The surface covered by the binder is a largely helical patch of a bacterial HD domain-containing protein, where exposed aliphatic side chains lie beside charged and polar ones. The binder is a 92-residue miniprotein that faces this patch with a helix, several strands and their connecting loops.

The target sequence is: MSSMVDEIRDELLSLIPELAEIKDEALRDGVVDCFTIALDEGGYKPEDMDRMPFTLQIENCPVSLLEHIKGVLATSLAIARTMETVYGPRVSIDRDALIAGALLHDVGKLIEYAEEEGEFIASDTGMLVRHNIIGAQIAREAGLPIEVSHIIAYHSIDVEITRRTIEAYIVHISDFINSEVFK

The starting binder sequence is: GRRSLTLRLGFDEDNRSYLEGFEIELDNMDEDDEFVRELRERLRDAEGRDFNLRDLIEIIKDAVPGEQRPAISGFELEGENSWALEIQLEER

The predicted pose of the binder on its target:
């Protein structure tokens, strides 16, 4: 059991070296745990994230889930850097929470999507609940700070929100641009 | 009219979720059908016990056979230790 968890952890760190950019070790471990939980429940291996479409809304989607979460993270960090450069101390962004939220924002898709006869479709769960809610639940179960669950829950247009944190806004906008350009 | 379920999940010190409570609102239509009756009974039995999103999904799947099931329509974090979920009950 612990040996298999270590193998999944090593593979995730290889696939997503950006995990090392999270300074808080407990948070980094929690993010790995979130992916592990979602992969196990969805019946996927880590490498499956690079062949799964990031969305079912695009026919013959040209971007994988793995590529998408990395794109959203890179975009989020660029926005955060720009905001801090332009506004200085008037803007306070929790970098660790931002990285964790960006990496995990679509983690629920590992449960929302199922593979049937070589095609990805909405799973039975995905017919009832969207990935942002699934992912926020996983993050809470893994013991991540509420701020990370907030980013995951509120990154999606499907959830009306009146009080996004700055990190949640950054991930939302980054996700939007990394999705809309392929539609 | 719409019928909705608000479901409150609490979280303990080990981050396990439990059902704190629920409320089913029946807008001006208010007739209980088999799905609403079954849902209410199961949630009442689960109140105060271990309960998570997976448990809710199983209840919905059992109570509504076929492809046209209600979906979770709303979501709100209510601090560190509880969540509120809103489910539209009239989707067919």
């Amino acid at each position: 059991m612990s040996s298999m968890v270590d193998e999944i952890r090593d593979e995730l760190l290889s696939l997503i070296p950006e995990l090392a950019e999270i300074k808080d070790e407990a948070l980094r471990d929690g993010v790995v745990d979130c992916f592990t939980i979602a992969l196990d429940e969805g019946g996927y291996k880590p490498e499956d994230m690079d062949r799964m479409p990031f969305t079912l809304q695009i026919e013959n989607c040209p971007v994988s889930l793995l590529e998408h979460i990395k794109g959203v993270l890179a975009t989020s960090l660029a926005i955060a850097r720009t905001m801090e450069t332009v506004y200085g101390p008037r803007v306070s962004i929790d970098r660790d929470a931002l990285i964790a939220g960006a990496l995990l924002h679509d983690v629920g898709k590992l449960i929302e999507y199922a593979e049937e006869e070589g095609e990805f479709i909405a799973s039975d769960t995905g017919m009832l609940v969207r990935h942002n809610i699934i992912g926020a639940q996983i993050a809470r179960e893994a013991g991540l700070p509420i701020e990370v669950s907030h980013i995951i829950a509120y990154h999606s247009i499907d959830v009306e929100i009146t009080r996004r944190t700055i990190e949640a806004y950054i991930v939302h906008i980054s996700d939007f641009i990394n999705s809309e350009v392929f539609k | 009219g719409r019928r909705s379920l608000t479901l409150r999940l609490g979280f303990d010190e080990d981050n396990r979720s439990y059902l704190e409570g629920f409320e089913i609102e029946l807008d001006n239509m208010d007739e209980d059908d088999e799905f609403v009756r079954e849902l209410r009974e199961r949630l009442r039995d689960a109140e105060g016990r271990d309960f998570n999103l997976r448990d809710l999904i199983e209840i919905i799947k059992d109570a509504v056979p076929g492809e046209q099931r209600p979906a979770i329509s709303g979501f709100e974090l209510e601090g560190e230790n509880s969540w509120a979920l809103e489910i539209q009950l009239e989707e067919r």

All structures and effects described here are computed, not measured, with each design judged at its predicted interface. Every mutation is in the binder, and each mutant is compared with its parent, the best design up to that point.

With p.Phe11Val + p.Ile57Leu + p.Lys61Arg, predicted binding is much weaker. In the parent, Phe11 on the first strand lies against target Arg140, while Ile57 and Lys61 on the second helix meet target Val129 and, in the lysine's case, Asp124 and Leu128. The mutant has no reliable modelled pose. Losing the aromatic ring is one possible cause, but the three effects cannot be separated.

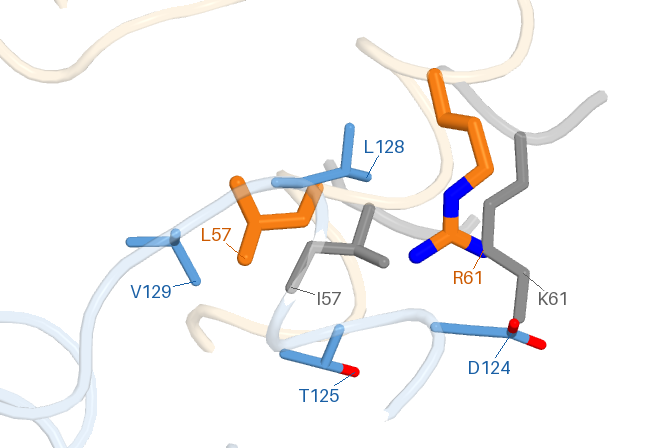
Binder mutations p.Ile57Leu and p.Lys61Arg near target Asp124, Thr125, Leu128 and Val129, with old side chains in gray, new ones in orange and target residues in blue. These views use one predicted model apiece and draw its polar contacts as dashes; some don't hold up in repeat predictions, and the text doesn't count them.

The single mutation p.Gly79Ser is expected to help. At this position on the third strand, glycine and serine alike only graze target Ile146, so the contacts do not explain the gain. Serine may steady the strand by restricting its backbone. This mutant becomes the parent.

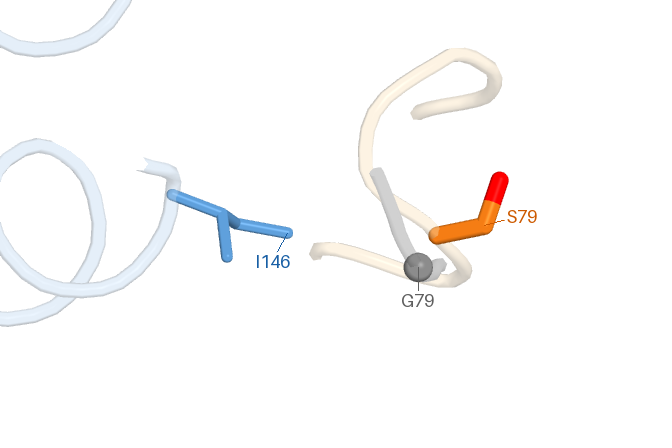
Binder mutation p.Gly79Ser beside target Ile146.

Predicted binding is essentially unchanged by p.Gln68Met + p.Glu80His. Neither residue at position 68, on the third strand, makes lasting contact with the target. In the loop that follows, His80 keeps the glutamate's backbone hydrogen bond to target Arg140 and its contact with Ile146, and also leans on Arg140. A bond made by the main chain can survive a change of side chain, which may explain the tolerance. The parent is retained.

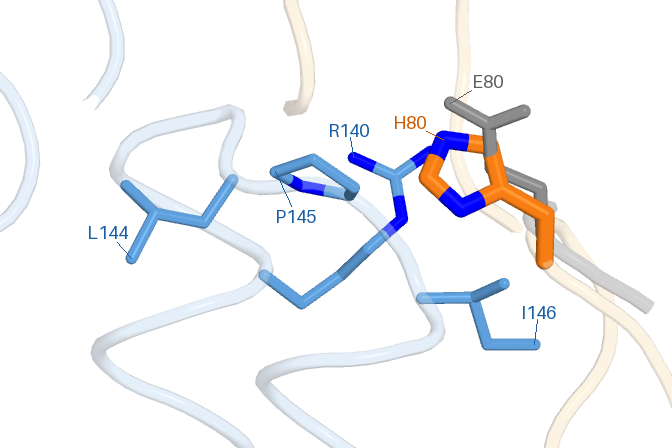
Binder mutation p.Glu80His with target Arg140, Leu144, Pro145 and Ile146.

On its own, p.Phe11His is expected to hurt severely. Phenylalanine rests on target Arg140, whereas the histidine mutant cannot be placed on the target with confidence. A smaller, more polar ring is evidently no substitute in this parent, perhaps because Phe11 supports the arginine contact or the binder's own fold.

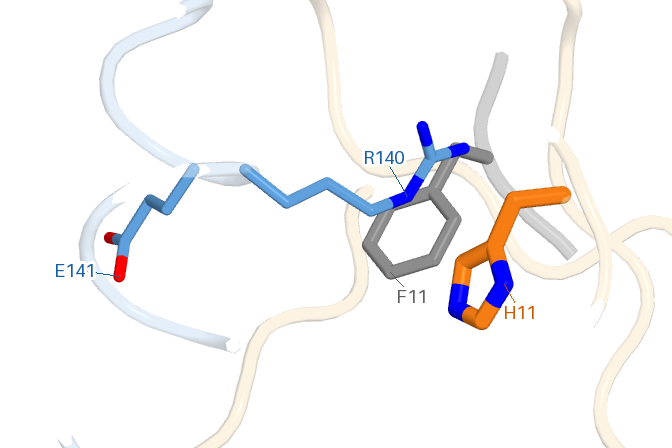
Binder mutation p.Phe11His near target Arg140 and Glu141.

For p.Arg54Glu + p.Leu77Ala, predicted binding is far weaker. Arg54, on the second helix, forms a salt bridge with target Glu41, and glutamate puts a like charge there instead. Leu77, on the third strand, reaches target Ile146, His150 and Tyr154, of which alanine retains only Ile146. Both charge repulsion and lost packing are plausible causes, in unknown proportion.

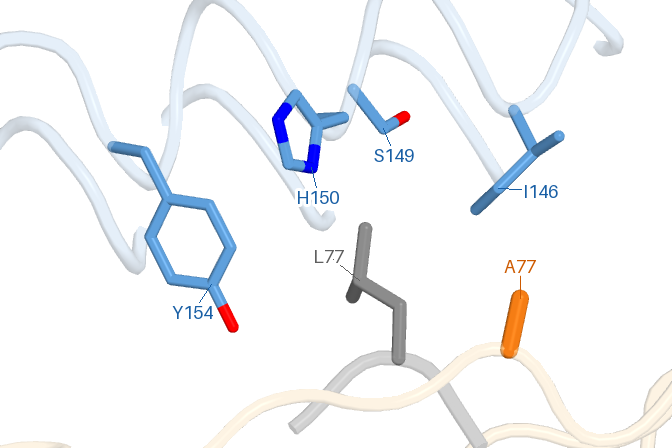
Binder mutation p.Leu77Ala with target Ile146, Ser149, His150 and Tyr154.

The combination p.Phe11Ala + p.Lys61Arg + p.Ile72Val is also expected to do substantial harm. It removes the ring from target Arg140, alters the basic residue beside Asp124 and Leu128, and shortens the third-strand side chain that touches Val129 and Ile133. No dependable pose remains. Since replacing Phe11 alone has a similar effect, the result says little about the other two mutations.

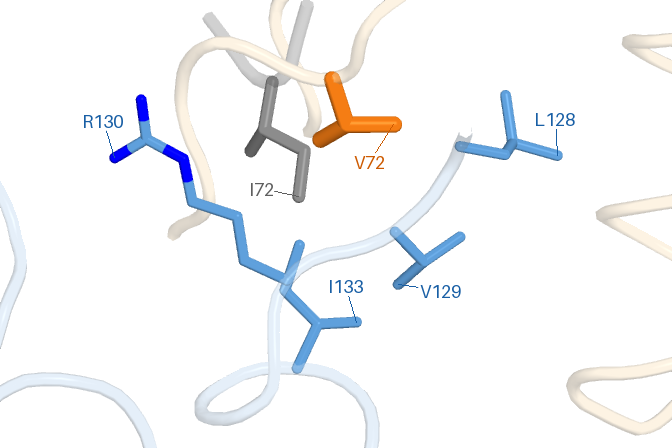
Binder mutation p.Ile72Val near target Leu128, Val129, Arg130 and Ile133.

Predicted binding is much stronger with p.Ser17Asn + p.Leu53Phe + p.Ile57Leu. On the second helix, Phe53 keeps the leucine's contacts with target Ile133, Ile134 and Gln137, extends to Val129 and gains a backbone hydrogen bond to Glu141. Leu57 spans target Leu128 and Val129, where isoleucine in this parent meets only Leu128. Fuller coverage of this hydrophobic surface is a likely benefit, although no mutation can be credited individually.

The loop residue Asn17 only brushes the target, but its neighbour Arg16 now packs and hydrogen-bonds against target Arg140. Meanwhile, binder Phe11 and Asn15 lose their hold on that arginine, and Ile60 draws away from target Leu128. All three mutations are carried forward, including p.Ile57Leu, seen earlier in a much poorer combination.

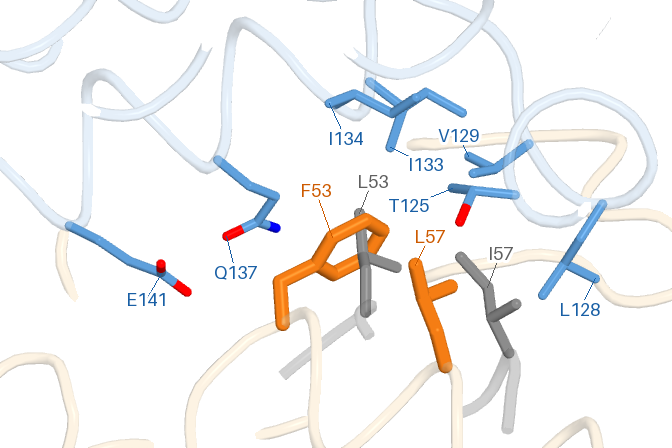
Binder mutations p.Leu53Phe and p.Ile57Leu with target Leu128, Val129, Ile133, Ile134, Gln137 and Glu141.

The pair p.Arg16Glu + p.Glu76Lys is expected to hurt greatly. Arg16 hydrogen-bonds to the backbone of target Arg140 and Leu144 and lies against Arg140 and Gly143, where a helix ends. Glutamate keeps only the bond from its own backbone, and binder Glu80 also loses its bond to Arg140. Position 76, on the third strand, has marginal contact with target Tyr154 either way. The likelier cause is therefore position 16, since a carboxylate cannot donate hydrogen bonds to backbone carbonyls as arginine does.

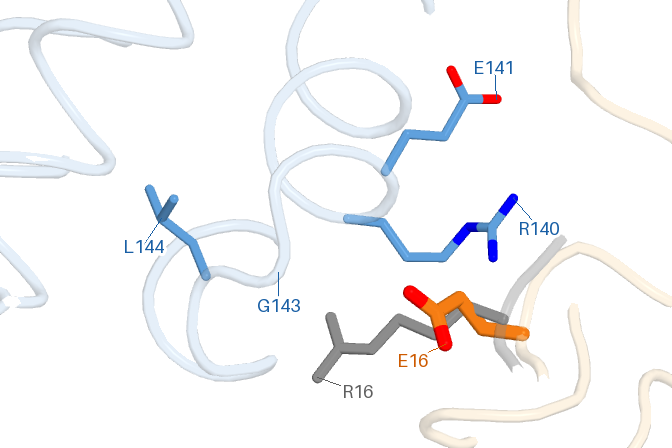
Binder mutation p.Arg16Glu with target Arg140, Glu141, Gly143 and Leu144.

With p.Phe11Glu + p.Ala71Asp + p.Glu76Asp, predicted binding is weaker. Phe11 hardly reaches target Arg140 in this parent, and glutamate creates a salt bridge to it. However, binder Arg16 loses its packing and its own backbone bond to that residue, so the new pairing may disturb a better arrangement. Positions 71 and 76 stay at the fringe of target Leu128 and Tyr154, respectively, and a new contact between binder Phe75 and target Ala136 does not compensate.

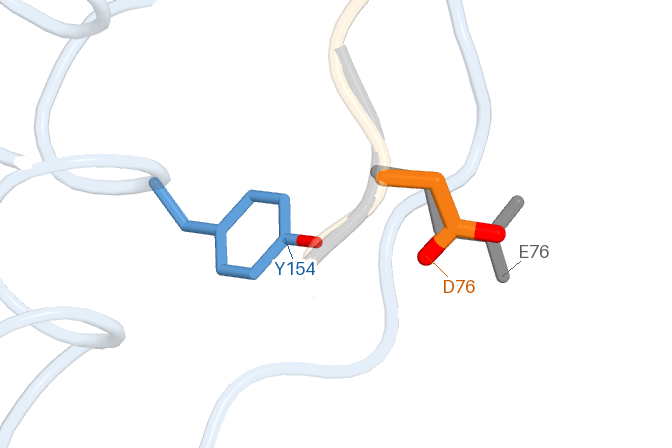
Binder mutation p.Glu76Asp beside target Tyr154.

A large loss of predicted binding follows p.Arg16Trp + p.Glu80Leu. Both loop residues engage target Arg140 in the parent, with Arg16 also bonding to Leu144 and Glu80 touching Ile146. The mutant yields no trustworthy pose. The earlier tolerance of histidine at position 80 points tentatively to the loss of Arg16, whose hydrogen bonds a rigid indole is unlikely to reproduce.

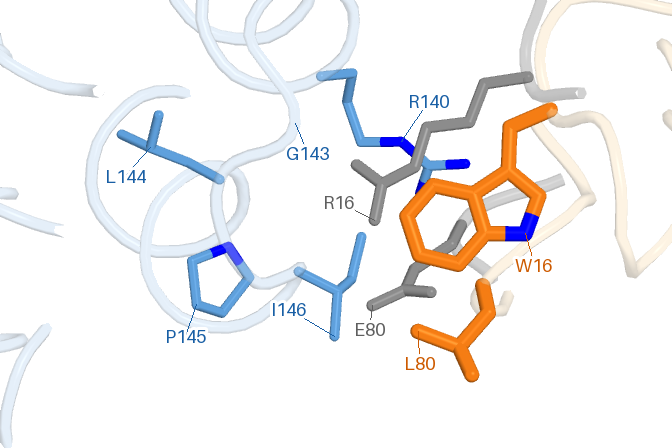
Binder mutations p.Arg16Trp and p.Glu80Leu near target Arg140, Gly143, Leu144, Pro145 and Ile146.

Together, p.Asn52Arg + p.Trp83Phe are expected to help. In the loop before the second helix, Arg52 settles against target Glu141, which asparagine scarcely reaches. The charges are complementary, although no salt bridge is modelled. On the fourth strand, Phe83 preserves the tryptophan's contacts with target Gln137 and Arg140 using a smaller ring. Binder Asn17 also gains a hydrogen bond to the Glu141 backbone, so closer engagement of that residue may underlie the gain. This mutant is the new parent.

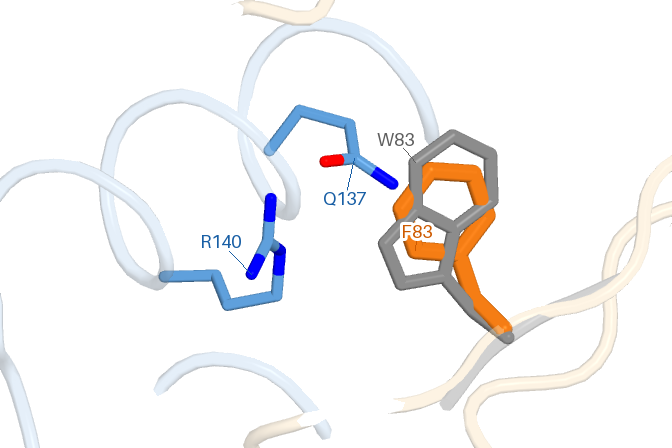
Binder mutation p.Trp83Phe with target Gln137 and Arg140.

No appreciable change is predicted for p.Phe75Met. Phe75, on the third strand, covers target Ile133, Ala136 and Ala153. Methionine keeps Ile133 and exchanges the alanines for Gln137 and a backbone hydrogen bond to Tyr154. Nearby, binder Leu77 releases target Ile146 and His150, while binder Glu80 bonds to the Ile146 backbone but approaches the like charge of Glu147. Gains and losses appear to cancel, and Phe75 stays.

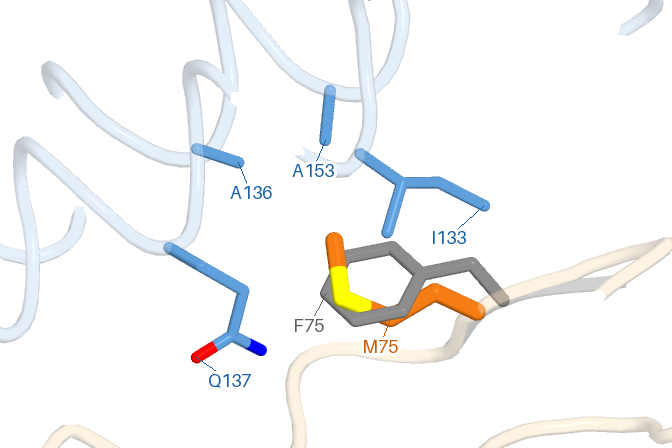
Binder mutation p.Phe75Met with target Ile133, Ala136, Gln137 and Ala153.

Predicted binding falls sharply with p.Arg16Thr + p.Asn17Tyr + p.Ile60Trp. The mutant replaces both loop residues that bond to the target backbone at Arg140, Glu141 and Leu144, and puts a bulky ring on the second helix where isoleucine just skirts target Leu128. Its placement is too uncertain to give contacts. The outcome fits the other Arg16 replacements, though each is accompanied by further mutations.

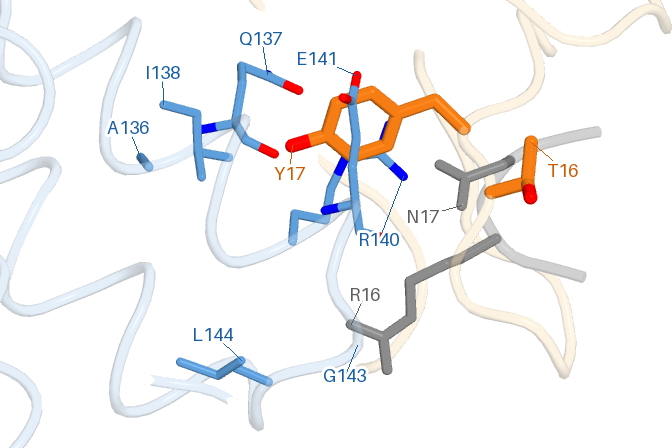
Binder mutations p.Arg16Thr and p.Asn17Tyr, overlaid on the parent's pose, near target Gln137, Arg140, Glu141, Gly143 and Leu144.

The mutation p.Leu57Gln is expected to be neutral. Glutamine keeps the contact with target Leu128, gives up Val129 and hydrogen-bonds to Thr125, while binder Phe53 picks up target Ile134. Position 57 seems to lie at the edge of the hydrophobic patch, where a polar bond can offset lost packing. Leu57 is retained.

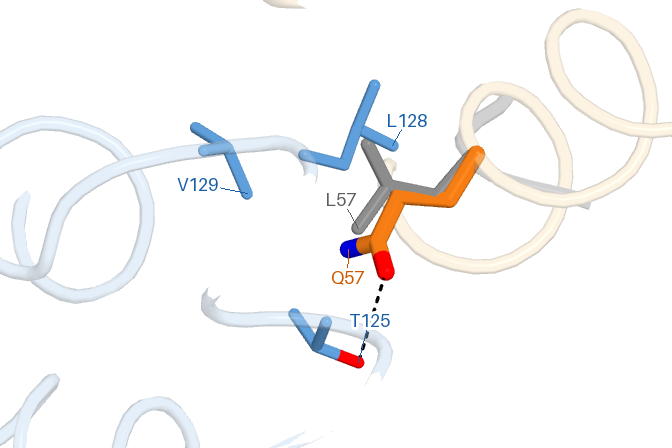
Binder mutation p.Leu57Gln with target Thr125, Leu128 and Val129.

For p.Asn17Arg + p.Phe53Glu + p.Leu57Met, predicted binding is again much weaker. No convincing pose is found once the asparagine bonded to target Glu141, the ring over Val129, Ile133 and Gln137, and the leucine on Leu128 and Val129 are all replaced. Glu53 is the most suspect, since it would put a negative charge on a hydrophobic surface close to target Glu141, but its effect is not isolated.

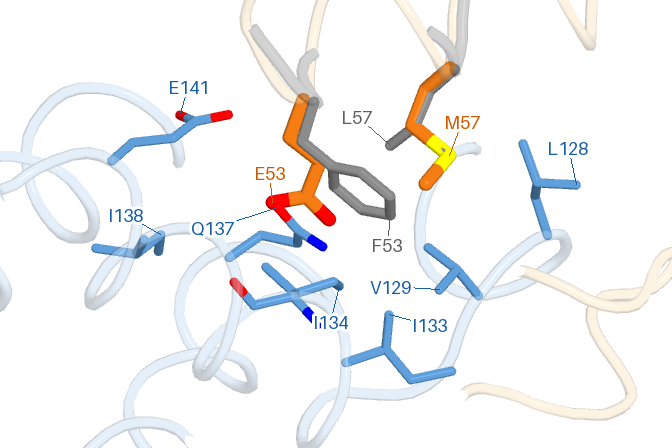
Binder mutations p.Phe53Glu and p.Leu57Met, overlaid on the parent's pose, near target Leu128, Val129, Ile133, Gln137 and Glu141.

Introducing p.Ala71Arg leaves predicted binding about the same. Alanine, on the third strand, has only glancing contact with target Leu128, and arginine adds an equally faint approach to Met127. The side chain probably points mostly into solvent, and the mutation is not kept.

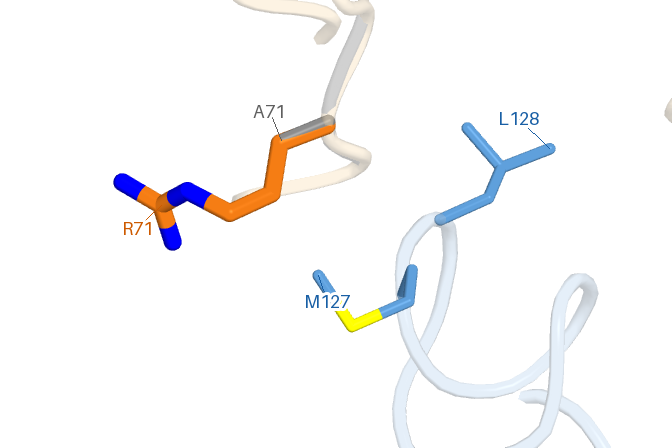
Binder mutation p.Ala71Arg beside target Met127 and Leu128.

The best design overall carries p.Ser17Asn + p.Asn52Arg + p.Leu53Phe + p.Ile57Leu + p.Gly79Ser + p.Trp83Phe. Its interface is modelled with confidence, and its predicted binding is far stronger than that of the starting design.

Its sequence is: GRRSLTLRLGFDEDNRNYLEGFEIELDNMDEDDEFVRELRERLRDAEGRDFRFRDLLEIIKDAVPGEQRPAISGFELESENSFALEIQLEER

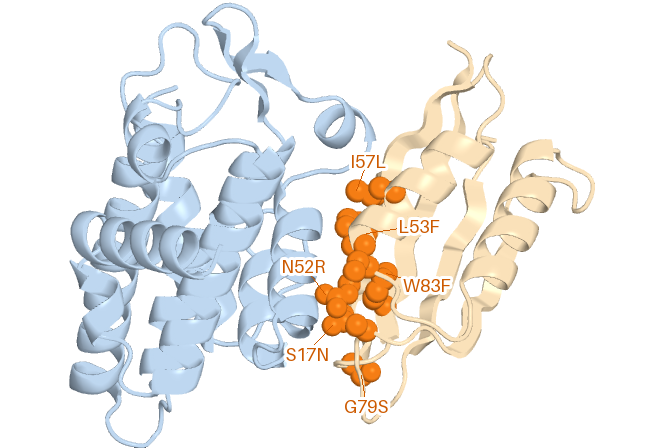
The final complex, with the target in pale blue, the binder in pale orange and side chains that differ from the start as orange spheres.

The predictions favor a binder that covers the target's hydrophobic surface from Leu128 and Val129 through Ile133 to Ile146. In this scaffold, that means phenylalanine at position 53, a large nonpolar residue such as phenylalanine or methionine at 75, Leu77, and Ile72, whose backbone pairs with that of target Leu128. Position 57 accepts leucine or glutamine, and Ser79 is preferred to glycine for reasons the contacts leave open. Around target Arg140 and Glu141, the predictions favor Arg16 and Asn17 as hydrogen-bonding partners for the target backbone, supported by Arg52 and an aromatic ring at 83. The final model also pairs binder Glu76 with target Arg163.

Replacing Phe11 or Arg16, truncating Leu77, and placing an acid at 53 or 54 are best avoided, although only Phe11 among these is tested alone. A new salt bridge does not ensure stronger predicted binding, particularly when existing contacts are lost with it, and the peripheral positions 68 and 71 appear to offer little.